# Side-chain swaps in a nanobody against a WbuC cupin protein

The target is the cupin fold metalloprotein WbuC cupin domain-containing protein from Piscirickettsia.

Target sequence: MNTVIDQDLLYTLSAQAAALPRKRTHLNFHTDSHAQCHRLLIAIEPGSYVRPHYHADHEKDETLLILKGHLGLLYFDKSGTVTDTFILNPNNIIGTTIPHGQLHSVIALTPGTVFFESKAGPYHPPQPHEIAHFAPAENTPEADSYLQALSQLFDNQHLA

Starting nanobody, numbered sequentially: QVQLQESGGGLVQAGGSLRLSCTTSGFTYGLVRLSWFRQAPGEEREFVGEIRWSTGRTRYADSVKGRFTISRDNAKNTFYLQMNSLKTEDTAVYYCARGGAVYVGGGFKSVYDPWGQGTQVTVSS

Here is the predicted structure of the unmutated complex.
């Protein structure tokens, strides 16, 4: 296991993410999906669509810390209204904790975006009710349009 | 279900001060964007200012900047509009609202829902 998180590791993960169709990848520090404490890096590139979702398990709050780039975080209500947005970057809002039950998504606002995530294990695949039906499925033309619209929410004039 | 209720309106002389409260309930723990608006008779509803739950950051309409301040008390589920140096032009019904954006027509459009019932502020000369 790599015990050092340095710039070379972050660059390598970003290069791996950029080479993949879904434009994101991860590096787990926990041994497997049954571990009780999940800690990972996520490299995400512009164009990567994370369908809005939440974690129903009351133990699965998740903490994000931005290491490189700019990560757009979006919160939704059950109807699909975006209720808040903020930008994580190493020079301003460095991190946040997303409560269980909170519908959210993340998008890379700049190339080379990498963040640390921690949450309780064990891993369970998302249940159907944890995935937002108001948002398009991944790998559809509707998802491309939706992702573009989500990105525009981080322009100064959209939330004025 | 999110609910908002304003209080603290009344009659005040120009140059005076008044503090409005908006009590909130039914919010998901964490992050909420909360705004103040006002509406004078015969006018459209006008943005006054807002606060972001996650950061405490505020922003204000140019017409009130430097005179009005928004703050919150998480323990009481309440946020406030402190109005100083009031002018007769500030006379209006003041509303609090939760801000958001809805995906419609291929893009996001700003919406405010729910709204409070409003509280009257009257500034006499």
């Amino acid at each position: 296991m790599n015990t050092v998180i340095d710039q070379d590791l972050l660059y390598t993960l970003s290069a791996q993410a950029a080479a993949l169709p879904r434009k994101r990848t991860h590096l787990n520090f926990h041994t497997d999906s049954h571990a009780q404490c999940h800690r990972l890096l996520i490299a995400i590139e512009p164009g990567s669509y994370v369908r809005p979702h939440y974690h129903a398990d009351h133990e699965k709050d998740e903490t994000l810390l931005i290491l490189k780039g700019h990560l757009g975080l979006l919160y939704f209500d059950k109807s699909g209204t975006v209720t808040d947005t903020f930008i994580l970057n190493p020079n301003n809002i460095i991190g946040t904790t997303i409560p269980h039950g909170q519908l959210h998504s993340v998008i890379a606002l700049t190339p080379g975006t990498v963040f640390f995530e921690s949450k309780a294990g064990p891993y369970h695949p998302p249940q159907p009710h944890e995935i937002a039906h108001f948002a398009p499925a991944e790998n559809t033309p509707e998802a491309d349009s939706y992702l573009q619209a989500l990105s525009q929410l981080f322009d100064n004039q959209h939330l004025a | 279900q999110v609910q908002l209720q304003e209080s603290g309106g009344g009659l005040v002389q120009a140059g005076g001060s008044l503090r409005l409260s908006c009590t909130t309930s039914g919010f998901t723990y964490g992050l909420v964007r909360l705004s103040w608006f006002r509406q004078a008779p015969g006018e459209e509803r006008e943005f006054v200012g807002e606060i972001r739950w996650s950061t405490g950051r505020t922003r204000y309409a140019d017409s009130v900047k430097g005179r009005f301040t928004i703050s919150r008390d998480n323990a009481k589920n309440t946020f406030y509009l402190q109005m100083n140096s009031l002018k007769t032009e500030d006379t209006a019904v003041y509303y609090c609202a939760r801000g958001g954006a809805v995906y419609v027509g291929g893009g996001f459009k700003s919406v405010y829902d729910p709204w409070g019932q409003g509280t009257q502020v009257t500034v006499s000369s």

All structures and binding outcomes described here come from computation, and none from experiment.

## CDR3 and the target's helix

What happens when the binder takes R33N, Y103I and Y112T together? Its Y103, in CDR3, rests against Y146 and A149 on a target helix. Its R33, in CDR1, only grazes target T83, D84 and L159, and its Y112, in CDR3, has no consistent partner.

The mutant comes out far behind in the prediction, so the starting design remains the incumbent, the best design so far. The mutant cannot be placed reliably on the target, leaving no new contacts to inspect. Isoleucine may fit the helix less well than a flat ring, but any of the three swaps could be responsible.

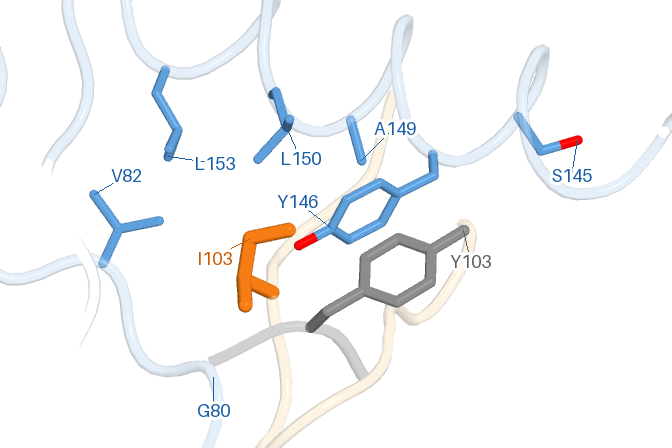
Binder swap Y103I is shown near target Y146, A149 and L150, with the old side chain gray, the new one orange and target residues blue. These views use one predicted model apiece and draw its polar contacts as dashes; the discussion ignores those that don't recur across predictions.

What if the only swap is Y103R, putting a long, charged side chain where the ring meets target Y146 and A149?

The prediction puts this mutant about level with the incumbent, which stays. Binder R103 still lies against target Y146 but no longer against A149. The pose also shifts: binder S54 gains a hydrogen bond to target D84, and binder T55 meets target F86. Arginine's flat tip and hydrocarbon stem may stand in for the ring, or the new contacts may offset a loss.

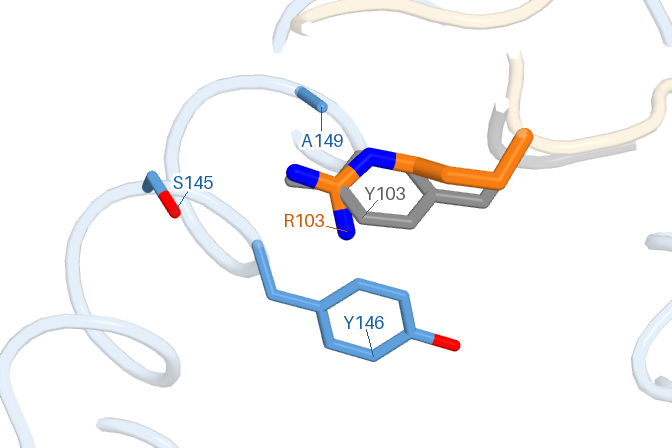
Binder swap Y103R is shown with target S145, Y146 and A149.

How does the interface respond to A101Q? Binder A101, also in CDR3, forms a backbone-to-backbone hydrogen bond with V82 on a target strand.

The calculation has no real preference, and alanine is retained. Binder Q101 preserves the hydrogen bond and adds contact with target L153. A flexible side chain apparently fits here, although the cost of putting a polar amide beside leucine may cancel the benefit of touching it.

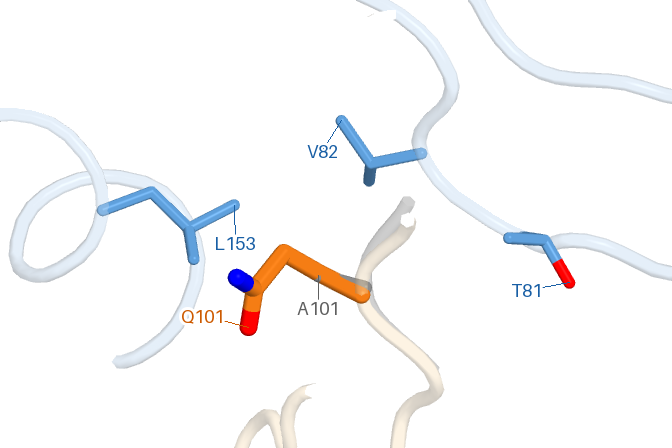
Binder swap A101Q is shown with target T81, V82 and L153.

## CDR1 and its neighboring loops

What comes of combining L31M, G100K and G106R? In CDR1, binder L31 nestles against target Y75, D84 and F86. In CDR3, binder G100 skims target T81, V82 and T83, while binder G106 just brushes target A149.

This mutant is expected to be a stronger binder and becomes the incumbent, carrying all three swaps forward. Binder K100 lies along target T81 and T83, binder M31 makes only light contact with target D84 and T85, and binder R106 finds no lasting partner. Elsewhere, binder R98 gains a salt bridge to target D84, and binder A101 reaches target L153. Lysine's long stem plausibly covers strand surface that glycine left bare, but its contribution cannot be separated from the others.

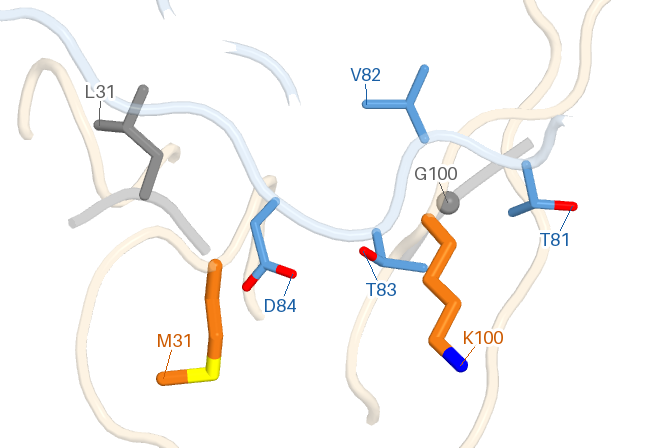
Binder swaps L31M and G100K are shown with target T81, V82, T83 and D84, the old binder laid onto the new pose.

How do G30D, R52S and Y103H fare on this background? In the incumbent, binder G30 shares a backbone hydrogen bond with target T85, and binder R52, in CDR2, forms a salt bridge with target D155. Binder Y103 still covers target Y146 and A149.

The combination is heavily disfavored by the calculation, and no trustworthy complex emerges. Several causes are possible: aspartate restricts a backbone that glycine left flexible, serine cannot form the salt bridge, and histidine offers the helix a smaller ring. This mutant does not distinguish among them.

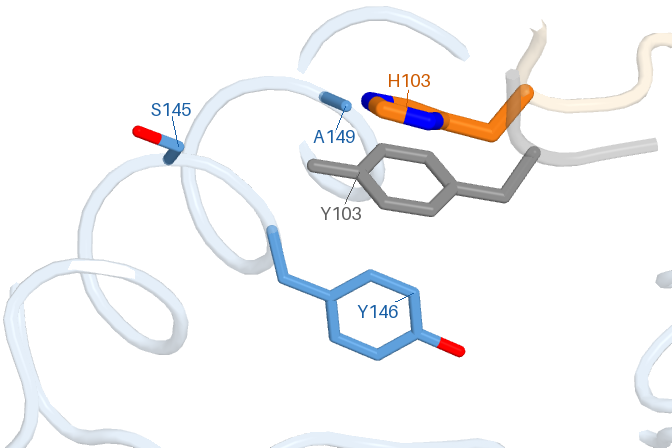
Binder swap Y103H is shown with target S145, Y146 and A149, the mutant laid onto the incumbent's pose.

## The hydrophobic patch around target V82 and L153

Where do R57H, A101R and F108V leave the design? Binder R57, in CDR2, leans on target H158, and binder A101 bonds to the backbone of target V82 while touching L153. Binder F108, in CDR3, sits among target V82, A149, L150 and L153, where strand and helix meet.

The mutant is expected to be a much weaker binder and is set aside. Its position on the target is too uncertain to read contacts from. Adding a charge beside a hydrophobic patch while shrinking the residue that covers it seems unfavorable, though the swap at binder position 57 may also matter.

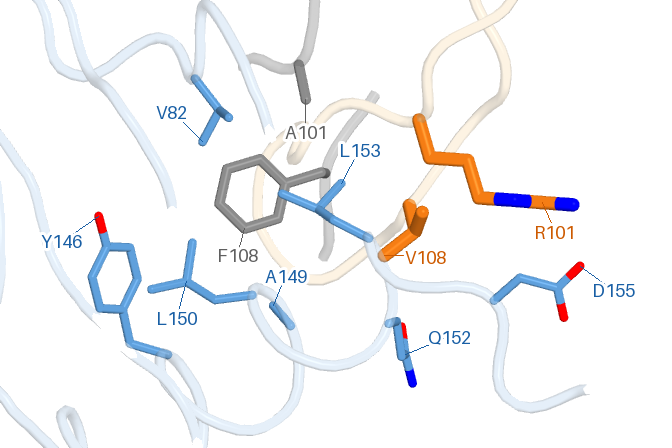
Binder swaps F108V and A101R are shown with target residues including V82, A149, L150 and L153.

What does A101Y do alone, placing a ring where the binder's alanine meets target L153 and the backbone of V82?

It comes out behind in the prediction. Binder Y101 keeps the backbone hydrogen bond and presses against both target V82 and L153, so the contacts alone do not explain the decline. Since glutamine was tolerated on the earlier background, a rigid ring may simply be harder to accommodate than a chain that can bend away.

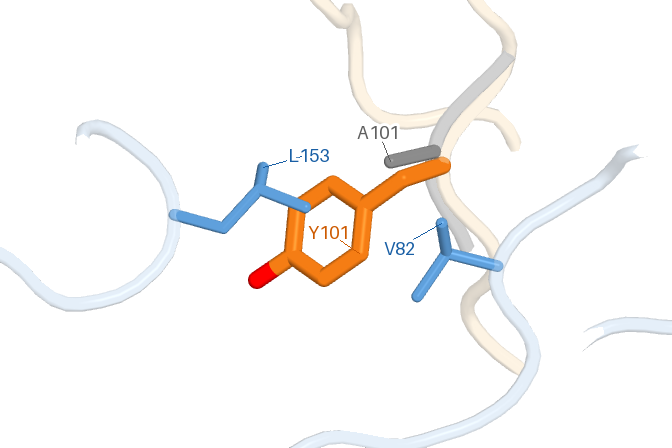
Binder swap A101Y is shown with target V82 and L153.

And if R52N, A101V and F108Y arrive together? These alter the binder arginine paired with target D155, the alanine beside target V82 and L153, and the phenylalanine covering the hydrophobic patch.

The calculation strongly disfavors the mutant and gives it no dependable binding position. Two swaps look conservative, yet valine branches close to the backbone, and tyrosine brings a hydroxyl into nonpolar surroundings. Either could be costly, as could losing the arginine's charge.

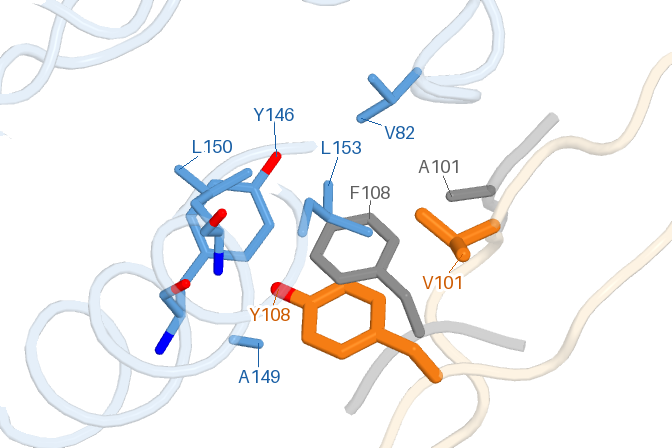
Binder swaps F108Y and A101V are shown with target V82, A149, L150 and L153, the mutant laid onto the incumbent's pose.

What is the effect of F108V by itself? The binder side chain facing target V82, A149, L150 and L153 stays hydrophobic but becomes smaller.

This mutant falls far behind in the prediction, with no convincing placement on the target. Here a single swap is responsible. Valine is probably too short to span strand and helix as the phenyl ring does. That loss could also be enough to account for the earlier triple mutant containing F108V.

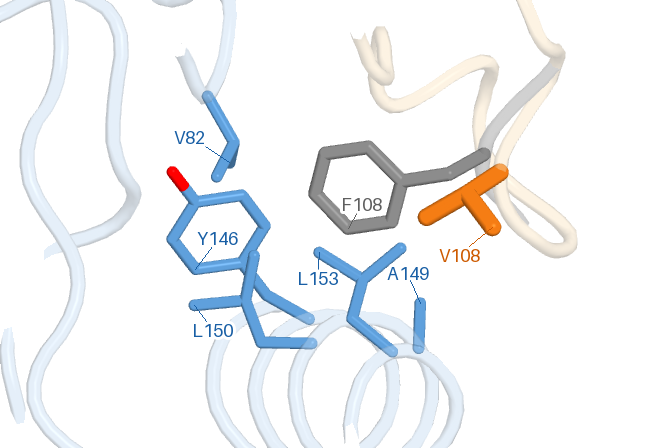
Binder swap F108V is shown with target V82, Y146, A149, L150 and L153.

How does the same surface receive A101N, Y103N and F108H? Between them, the three original binder residues touch target V82, Y146, A149, L150 and L153, and each replacement is more polar.

A far weaker binder is expected, and the incumbent stands. The bound arrangement is again unresolved. A likely reason is that amides and imidazole give up favorable interactions with water when buried, and this largely nonpolar surface offers little in return.

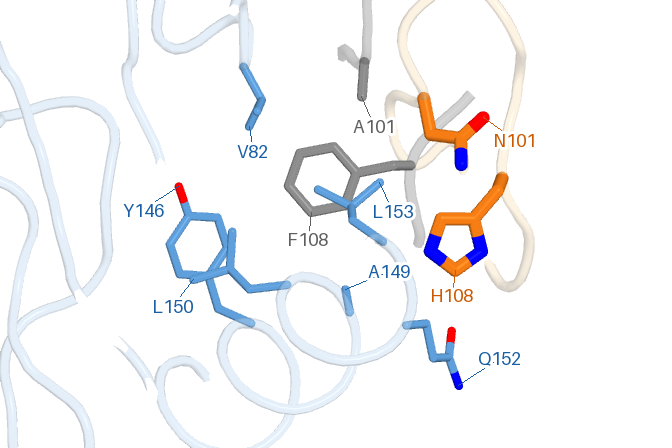
Binder swaps F108H and A101N are shown with target V82, A149, L150 and L153, the mutant laid onto the incumbent's pose.

## The loops along the target's strand

What follows from V32F in CDR1 with S54L and R57T in CDR2? Binder V32 contacts target D84, binder S54 sits against target I87, and binder R57 rests on target H158.

The mutant is disfavored by the calculation. Binder F32 only skims target T83 and D84, binder L54 meets target F86 and I93, and binder T57 touches target N156. The larger side chains at 32 and 54 may not fit where the small ones did, though no swap can be singled out.

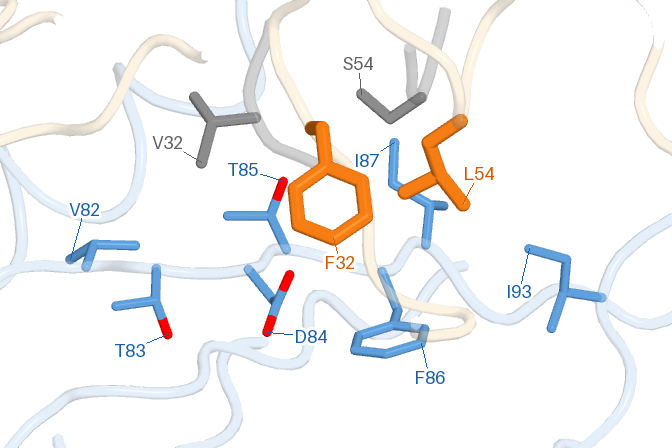
Binder swaps S54L and V32F are shown with target residues including T83, D84, F86, I87 and I93.

What about R33Q, which removes a positive charge from CDR1? In the incumbent, binder R33 has no persistent contact with the target.

The mutant comes out far ahead in the prediction and becomes the incumbent, so R33Q is carried forward. Binder Q33 has no persistent contact either, and the gains appear elsewhere. Binder M31 forms a backbone-to-backbone hydrogen bond with target T85, while binder S54 adds contacts with target T85 and F86. The effect seems indirect: shedding arginine's bulk or charge may let CDR1 and CDR2 settle against the strand.

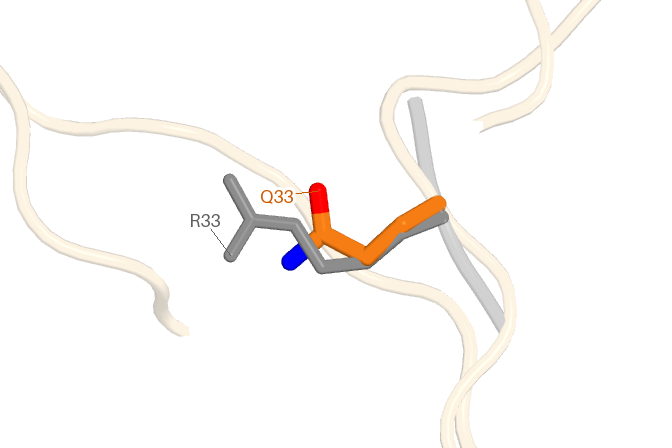
Binder swap R33Q is shown, with no target residue near enough to be drawn.

How does S54Y compare with this incumbent? The binder's serine now lies among target T85, F86, I87 and F154.

The mutant is expected to be a much weaker binder. Its Y54 keeps target T85 and F86 and reaches I93, but loses I87 and F154. The backbone hydrogen bond with target T85 also passes from binder M31 to G30. This suggests that the ring is too large for serine's niche and nudges CDR1 along the strand.

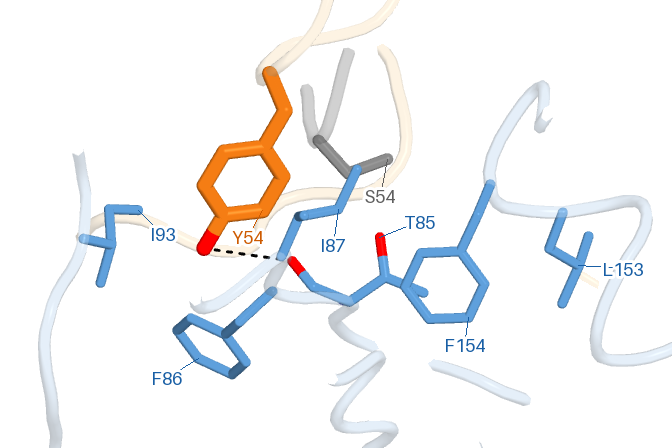
Binder swap S54Y is shown with target T85, F86, I87, I93 and F154.

What does A101T change, adding a methyl and a hydroxyl to the binder residue that bonds to target V82 and touches L153?

It is strongly disfavored by the calculation. Binder T101 keeps its backbone hydrogen bond but loses target L153. Binder F108 also parts from target V82, and binder M31 loses its backbone pairing with target T85, although binder V32 gains contact with target T83 and D84. A branch so near the backbone, absent in alanine and glutamine, may disturb how both loops sit.

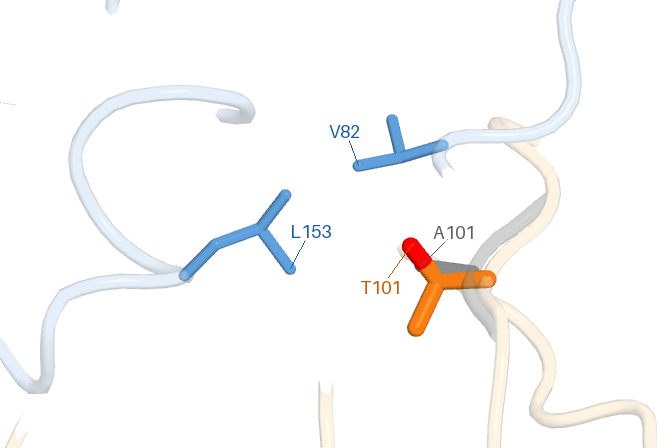
Binder swap A101T is shown with target V82 and L153.

How do M31S, S54F and R59Q act together? Binder M31 hydrogen-bonds through its backbone to target T85, and binder S54 touches target T85, F86, I87 and F154. Binder R59, in CDR2, has no regular partner.

The mutant lands far behind in the prediction. Binder S31 merely grazes target D84 and T85, while binder F54 contacts target F86, I87 and I93. Binder Q59 remains unengaged, and binder V32 loses contact with target V82. The swaps cannot be separated, but the result fits the idea that bulk at binder position 54 interferes with CDR1's approach to the strand.

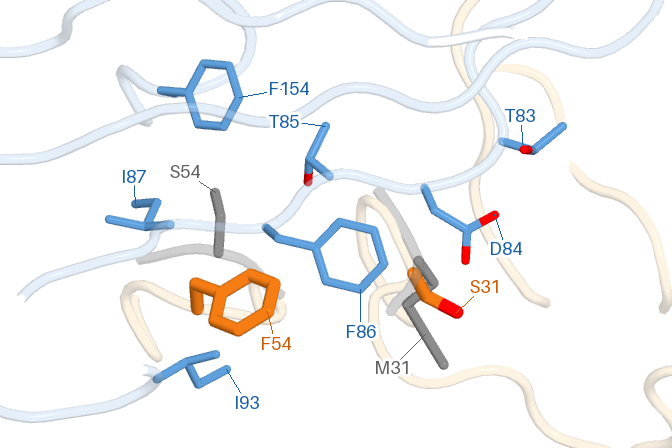
Binder swaps S54F and M31S are shown with target residues including D84, T85, F86, I87 and I93.

## The interface as a whole

The best design overall is the R33Q mutant, which also carries L31M, G100K and G106R. It is expected to be a much stronger binder than the start, and its interface is predicted with confidence.

Its sequence is: QVQLQESGGGLVQAGGSLRLSCTTSGFTYGMVQLSWFRQAPGEEREFVGEIRWSTGRTRYADSVKGRFTISRDNAKNTFYLQMNSLKTEDTAVYYCARGKAVYVGRGFKSVYDPWGQGTQVTVSS

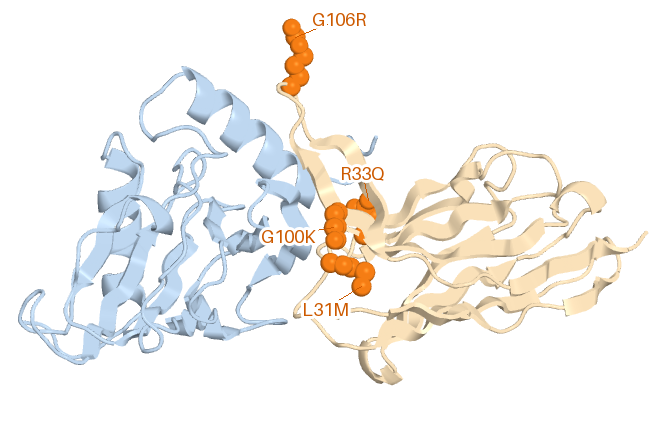
The final complex is shown with the target pale blue, the binder pale orange and the side chains that differ from the start as orange spheres.

The predictions favor a binder that follows the target strand from T81 to I87 and covers the adjoining helix. Backbone hydrogen bonds join binder M31 to target T85 and binder A101 to target V82. Binder R98 supplies a positive charge for target D84, and binder K100, favored as part of a group, lays a long side chain across target T81 and T83.

On the hydrophobic patch, the calculation prefers phenylalanine at binder position 108, with every mutant that replaces it falling far behind. Binder position 103 accepts tyrosine or arginine against target Y146. Position 101 suits alanine and tolerates glutamine, while threonine and tyrosine are best avoided.

In the binder's other loops, the predictions favor a small serine at 54 over bulky replacements, and glutamine over arginine at 33. At both positions, the side chain seems to matter for how it lets the binder's backbone meet the target strand.